The target is a DUF4351 domain-containing protein from Nocardia sp. BMG51109.

Target sequence: MMTLAERLEARGREEGLAQGRAEGLAQGRAEGWAAVLIEEMTDRFGTLPDDTIQRIRSASLDQLRAWTKRVLRAQTIEEIFA

Starting binder, a nanobody numbered sequentially along its chain: QVQLQESGGGLVQAGGSLRLSCVASGRTDGIYETVWFRQAPGKERKFVAAIIRGRAVYAESVKGRFTISRDNAKNTVHLQMNSLKPEDTAVYYCHSHVEEEDRDYWGKGTQVTVSS

Predicted starting complex, target first:
Amino acid sequence: MMTLAERLEARGREEGLAQGRAEGLAQGRAEGWAAVLIEEMTDRFGTLPDDTIQRIRSASLDQLRAWTKRVLRAQTIEEIFA
Amino acid sequence: QVQLQESGGGLVQAGGSLRLSCVASGRTDGIYETVWFRQAPGKERKFVAAIIRGRAVYAESVKGRFTISRDNAKNTVHLQMNSLKPEDTAVYYCHSHVEEEDRDYWGKGTQVTVSS
């Protein structure tokens, strides 16, 4: 018979693995979109400032998708982030 | 509705090659993002490679060894895996996002086993 402590630890591991799986998948997609955005912006504007690259790499998936839609129409980097 | 089906997995010796396929069927217009993830036993799924709006992106651990490509005529994304290592052993899953539906779809996975 499992002790209460053993049951709580198993439950915590199970919940942690499920949440970690969801967060890891979202982070993997965000890394992909960030890389695409950096490449597209570099193609249009040349070498990007380091703080711009860090901003892109730390952004959420939703922000990255929104910014990527703006790259072709933007005349400046600032317009992408507006 | 979209269905994704992976194929091409199997058992291979280290240094060998496999070519995975992810076939999309159903209402596949609007697929701009297809991502390969992999999951080793007891670990979380990790990003491997993506093709997003025609641009390929790779995890550092597979750069130079894996190539992702898309055959639009067949609605198929391929992952060519060369110079395979035992640490590449995992179940490989494809994932796509459909913009018009704002929905994510997953395949059931295909096993890749690399023996030393």

All structures and outcomes here are computed predictions, not laboratory measurements.

## Mutant 1: R55->K/E99->Y

In the starting design, the first reference, CDR2 residue R55 lies against target V36 and forms salt bridges with target E39, E40 and D43. E99 in CDR3 grazes target R65. With both swaps, the target is predicted to be held more weakly. No reliable binding mode emerges. Lysine may span the three carboxylates less well than arginine, but neither swap is tested alone.

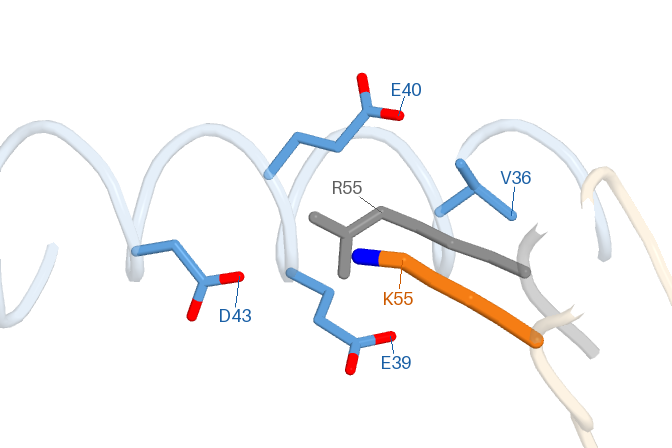
R55->K beside target V36, E39, E40 and D43, with the old side chain gray, the new one orange and target residues blue. Dashes in these pictures mark polar contacts in a single prediction; the text goes by what most predictions agree on, which may be fewer bonds.

## Mutant 2: A56->P

Binder A56 in CDR2 has no consistent target contact. The A56->P mutant, set against the reference, is predicted to be a roughly equivalent binder. Proline also stays off the target, and the loop apparently tolerates its rigidity. The reference is unchanged.

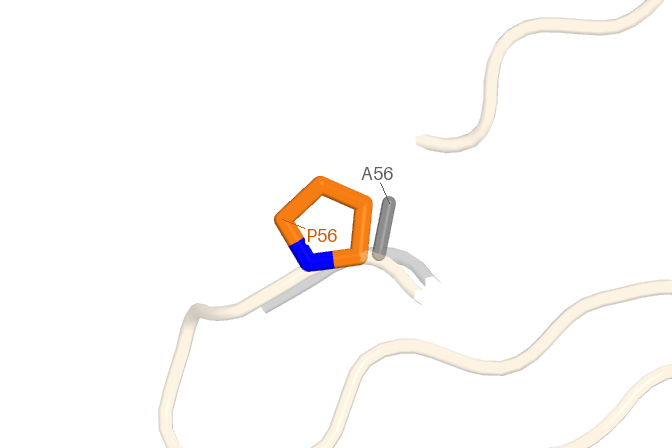
A56->P, with no target residue near enough to draw.

## Mutant 3: A56->P/D104->E

The proline is now paired with a swap at CDR3 residue D104, which forms a salt bridge with target R29. When both are introduced, the modelled complex is tighter. E104 bridges both R29 and R65 of the target, and binder H97 gains a hydrogen bond to R65. Since proline alone changes little, glutamate's longer reach is the likely cause. Both swaps enter the reference.

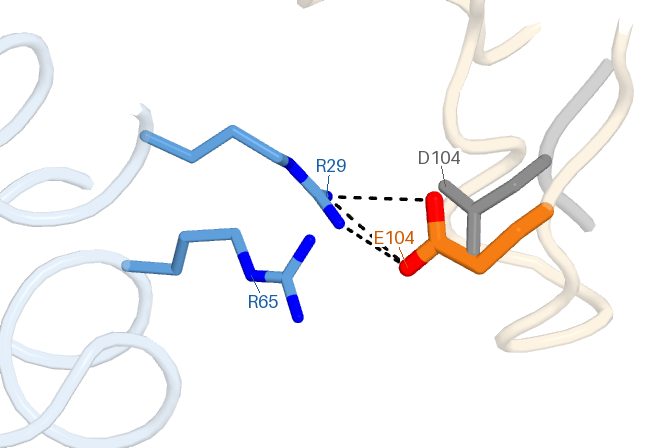
D104->E with target R29 and R65.

## Mutant 4: Y32->S

Binder Y32 in CDR1 makes no persistent contact with the target. Predicted binding with Y32->S is about the same. Serine only brushes target W33, suggesting that neither side chain contributes much here. The swap is not kept.

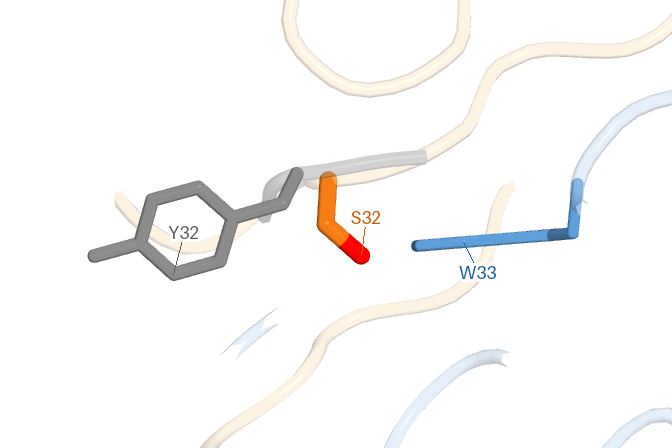
Y32->S with target W33.

## Mutant 5: E33->D

In the reference, CDR1 residue E33 forms salt bridges with target R29 and R65, and both hydrogen-bonds to and rests against target W33. With E33->D, computed affinity falls sharply. The binder's placement becomes uncertain. Aspartate keeps the charge but is one carbon shorter, so this network probably depends on reach.

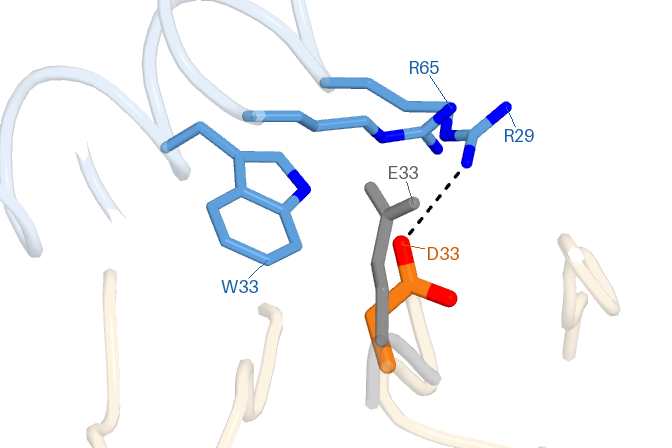
E33->D with target R29, W33 and R65.

## Mutant 6: R53->Y/E104->W

Binder R53 in CDR2 lies against target W33 and T68 and pairs with target E40, while binder E104 bridges target R29 and R65. With aromatics at both positions, the target is expected to be held far more weakly. No dependable pose results. Lost salt bridges and added bulk are both plausible causes, and the two swaps cannot be separated.

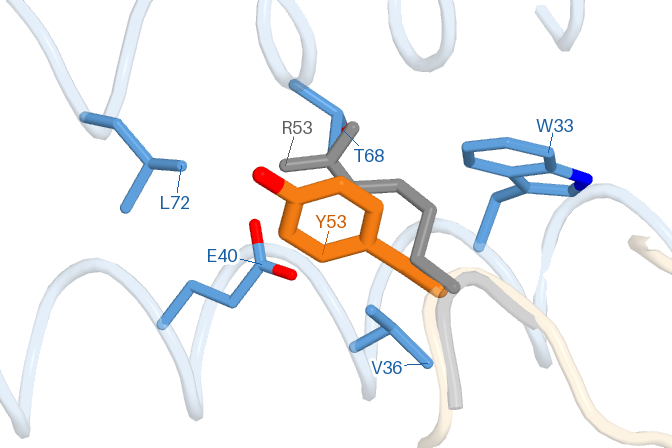
R53->Y, overlaid on the reference pose, with target W33, V36, E40, T68 and L72.

## Mutant 7: H97->Y/E104->D

In CDR3, H97 contacts and hydrogen-bonds to target R65, and E104 pairs with target R29 and R65. This mutant is predicted to be a much weaker binder than the reference. Its interface is not defined with confidence. Returning to aspartate probably gives up the gain of mutant 3, and the larger tyrosine may further disturb the contact with R65.

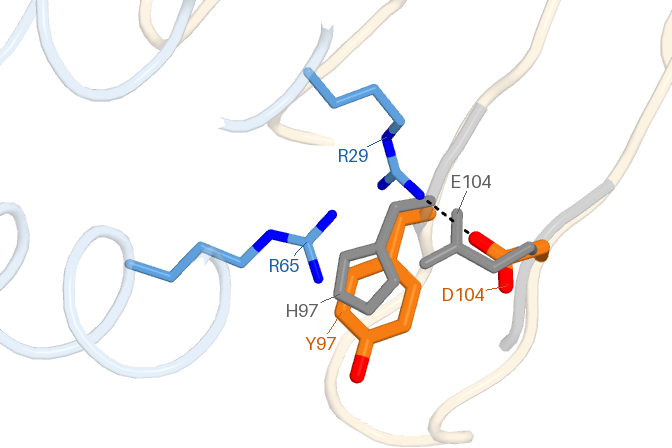
H97->Y/E104->D with target R29 and R65.

## Mutant 8: R53->L/D102->V

Binder R53 contacts target W33, T68 and E40, while D102 in CDR3 only skims target R65. When both become hydrophobic, the modelled complex is weaker. New contacts cannot be assigned reliably. Each swap removes a charge near an oppositely charged target residue, so either could contribute.

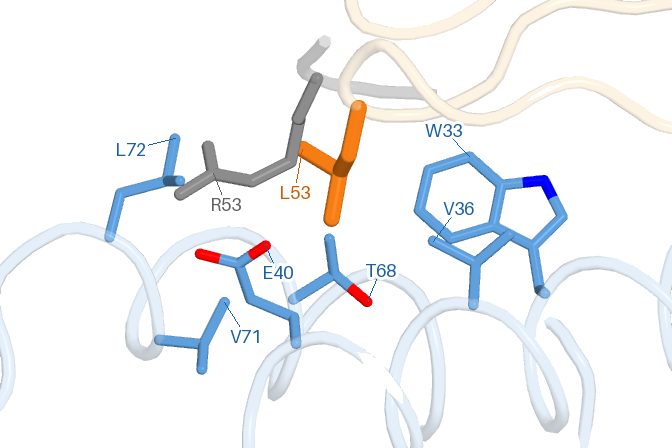
R53->L with target W33, V36, E40, T68, V71 and L72.

## Mutant 9: R53->L

Here the binder's R53, with its salt bridge to target E40 and packing against W33 and T68, is replaced alone. Predicted binding worsens. The pose is again uncertain, so this swap suffices for a loss without D102->V. Leucine offers a nonpolar surface but cannot pair with E40, which likely matters.

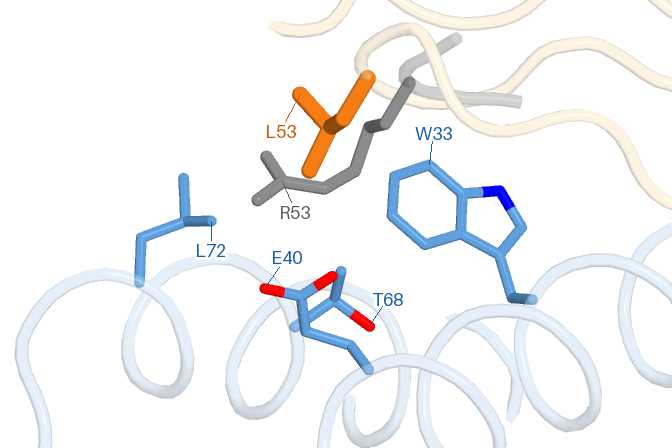
R53->L with target W33, E40, T68 and L72.

## Mutant 10: D102->I

Binder D102 makes only marginal contact with target R65. With D102->I, computed affinity falls. No convincing binding mode is found, and so light a contact does not explain the loss. Longer-range attraction to R65 or an effect on the shape of CDR3 may be involved.

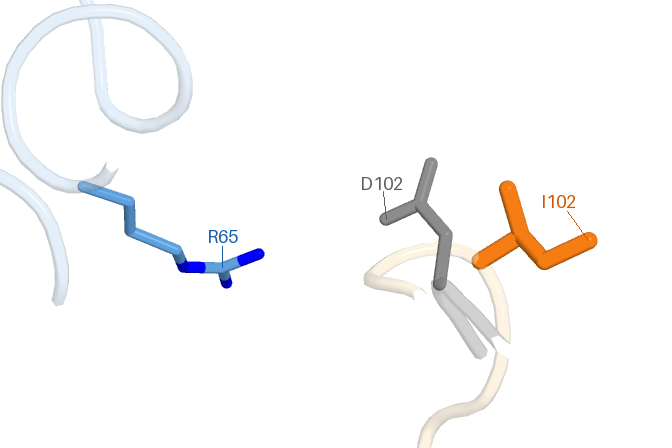
D102->I with target R65.

## Mutant 11: I52->Y/R53->V

In CDR2, I52 sits against target G32, W33 and V36, next to R53 and its salt bridge to target E40. With both swaps, the target is predicted to be held much more weakly. The binder has no well-defined position. Tyrosine may crowd the helix surface at G32, and valine lacks arginine's length and charge, but their shares of the loss are unknown.

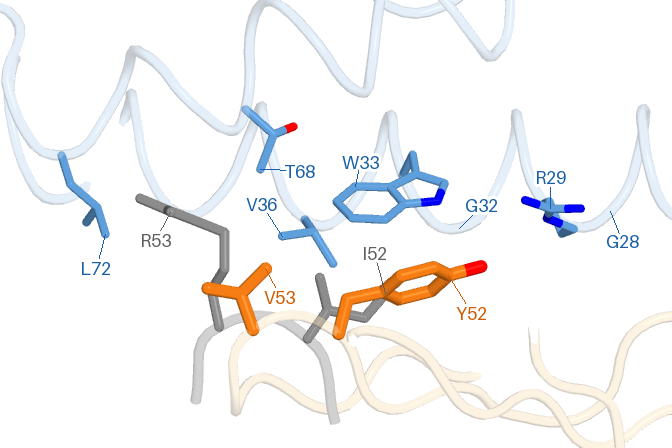
I52->Y/R53->V with target G28, R29, G32, W33, V36, T68 and L72.

## Mutant 12: R53->H

Binder R53 runs along target W33 and T68 and pairs with E40. The R53->H mutant is expected to be a far weaker binder than the reference. Its contacts are unresolved. Histidine is shorter and mostly uncharged at neutral pH, so it probably cannot sustain the salt bridge.

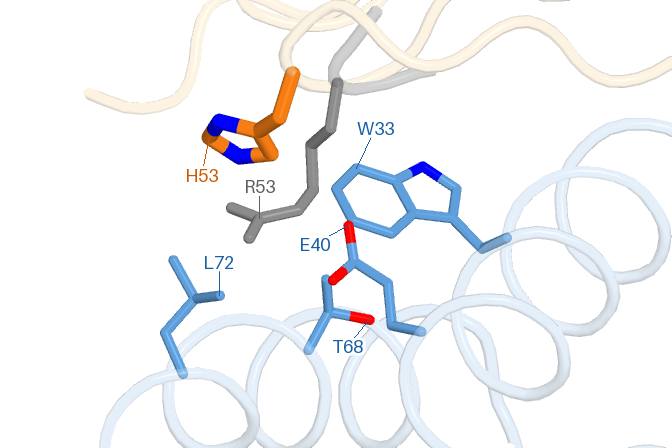
R53->H with target W33, E40, T68 and L72.

## Mutant 13: H95->M

H95 in the binder's CDR3 rests against target R29. When H95->M is introduced, the modelled complex is much tighter. Methionine rests against the same residue, and binder D102 gains a salt bridge to target R65. A flexible, nonpolar chain may fit the aliphatic part of R29 better than a polar ring, letting CDR3 settle, although the contacts alone do not explain the size of the gain. This mutant becomes the reference.

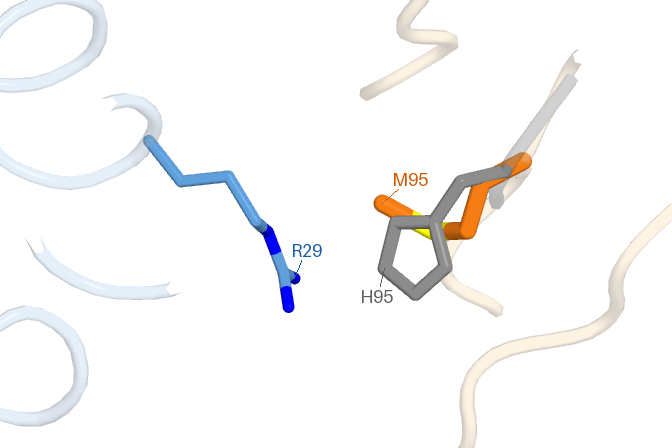
H95->M with target R29.

## Mutant 14: E33->I/E104->W

In the new reference, binder E33 and E104 both form salt bridges with target R29, and E33 also hydrogen-bonds to target W33. Predicted binding with the two swaps worsens greatly. No trustworthy pose remains. Removing both carboxylates probably leaves R29 without a charge partner, though neither swap is isolated.

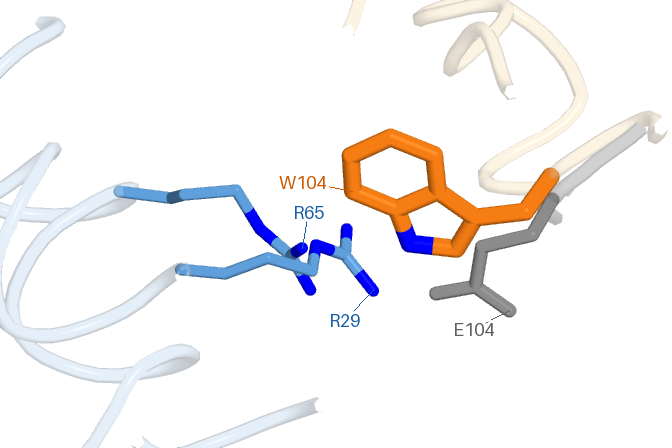
E104->W, overlaid on the reference pose, with target R29 and R65.

## Mutant 15: R53->G

Binder R53 still contacts target W33, T68 and E40. With R53->G, computed affinity drops steeply. Glycine makes no lasting target contact, and binder Y32 now lies against W33, evidently without compensating. The loss exceeds that seen with leucine on the previous reference, which suggests that packing matters here as well as charge.

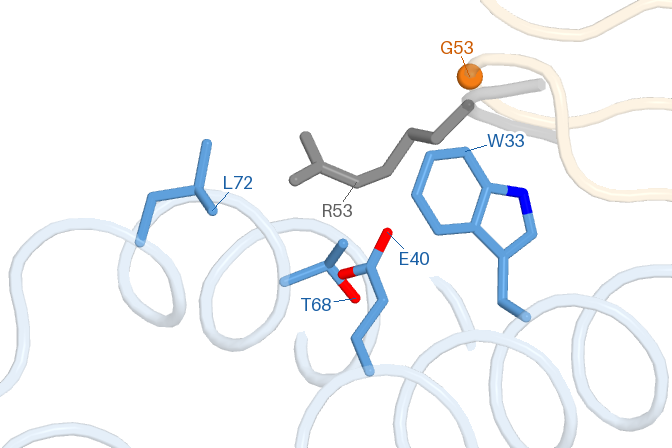
R53->G with target W33, E40, T68 and L72.

## Mutant 16: I52->L/R53->V

Binder I52 covers target G32, W33 and V36, and R53 reaches target W33, T68 and E40. With both swaps, the target is predicted to be held far more weakly. The binding mode is uncertain. Given the other results at position 53, losing arginine could be enough, so the effect of leucine at 52 remains open.

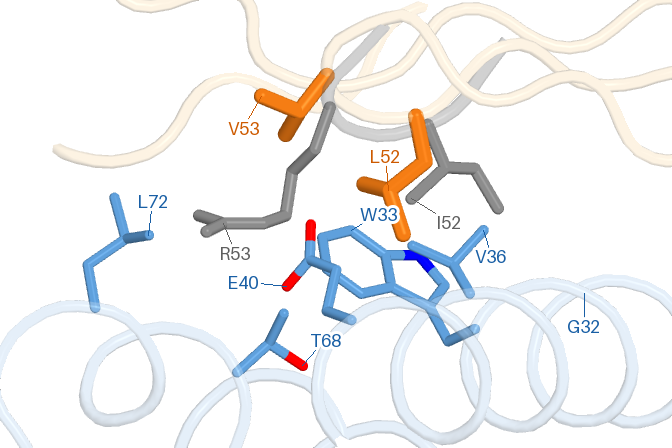
I52->L/R53->V, overlaid on the reference pose, with target G32, W33, V36, E40, T68 and L72.

## Final design

The best design is mutant 13, which carries A56->P/H95->M/D104->E. It is predicted to bind much more tightly than the starting design, and its interface is modelled with moderate confidence.

Final sequence: QVQLQESGGGLVQAGGSLRLSCVASGRTDGIYETVWFRQAPGKERKFVAAIIRGRPVYAESVKGRFTISRDNAKNTVHLQMNSLKPEDTAVYYCMSHVEEEDREYWGKGTQVTVSS

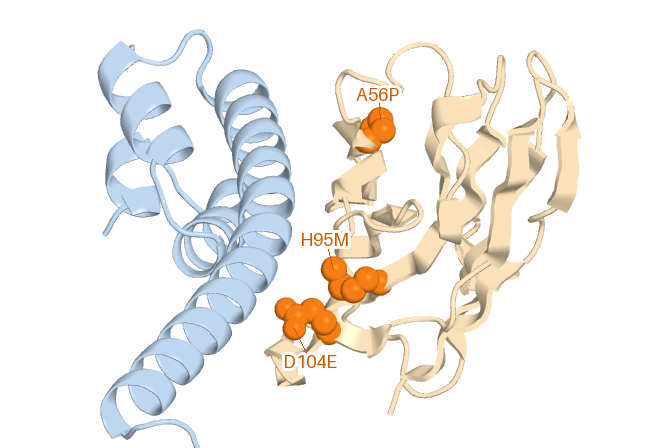
The final complex, with the target pale blue, the binder pale orange and the side chains that differ from the start as orange spheres.

## What the predictions favor

On this helical surface, the predictions favor long charged side chains that also pack. Around target R29, that means glutamate at binder positions 33 and 104, with methionine at 95. E33 additionally hydrogen-bonds to target W33. Target R65 is met by binder H97 and D102, and target K69 by E99.

The target's acidic patch calls for positive charge from CDR2. Binder R53 pairs with E40 while lying against W33 and T68, and every mutant that replaces it is predicted to bind less well. Binder R55 spans E39, E40 and D43, although its only swap is made alongside another.

Nonpolar contacts complete the interface. Binder I52 and V57 lie over target G32, and framework residues F37, R45, F47 and W106 cover the stretch from target L25 to R29. None of these is tested by a single swap. Binder positions 32 and 56 tolerate the swaps tried.

The predictions argue against shortening the glutamates to aspartate, replacing R53, or exchanging charged interface residues for hydrophobic or aromatic ones, even where the contact looks as light as that of D102 once did.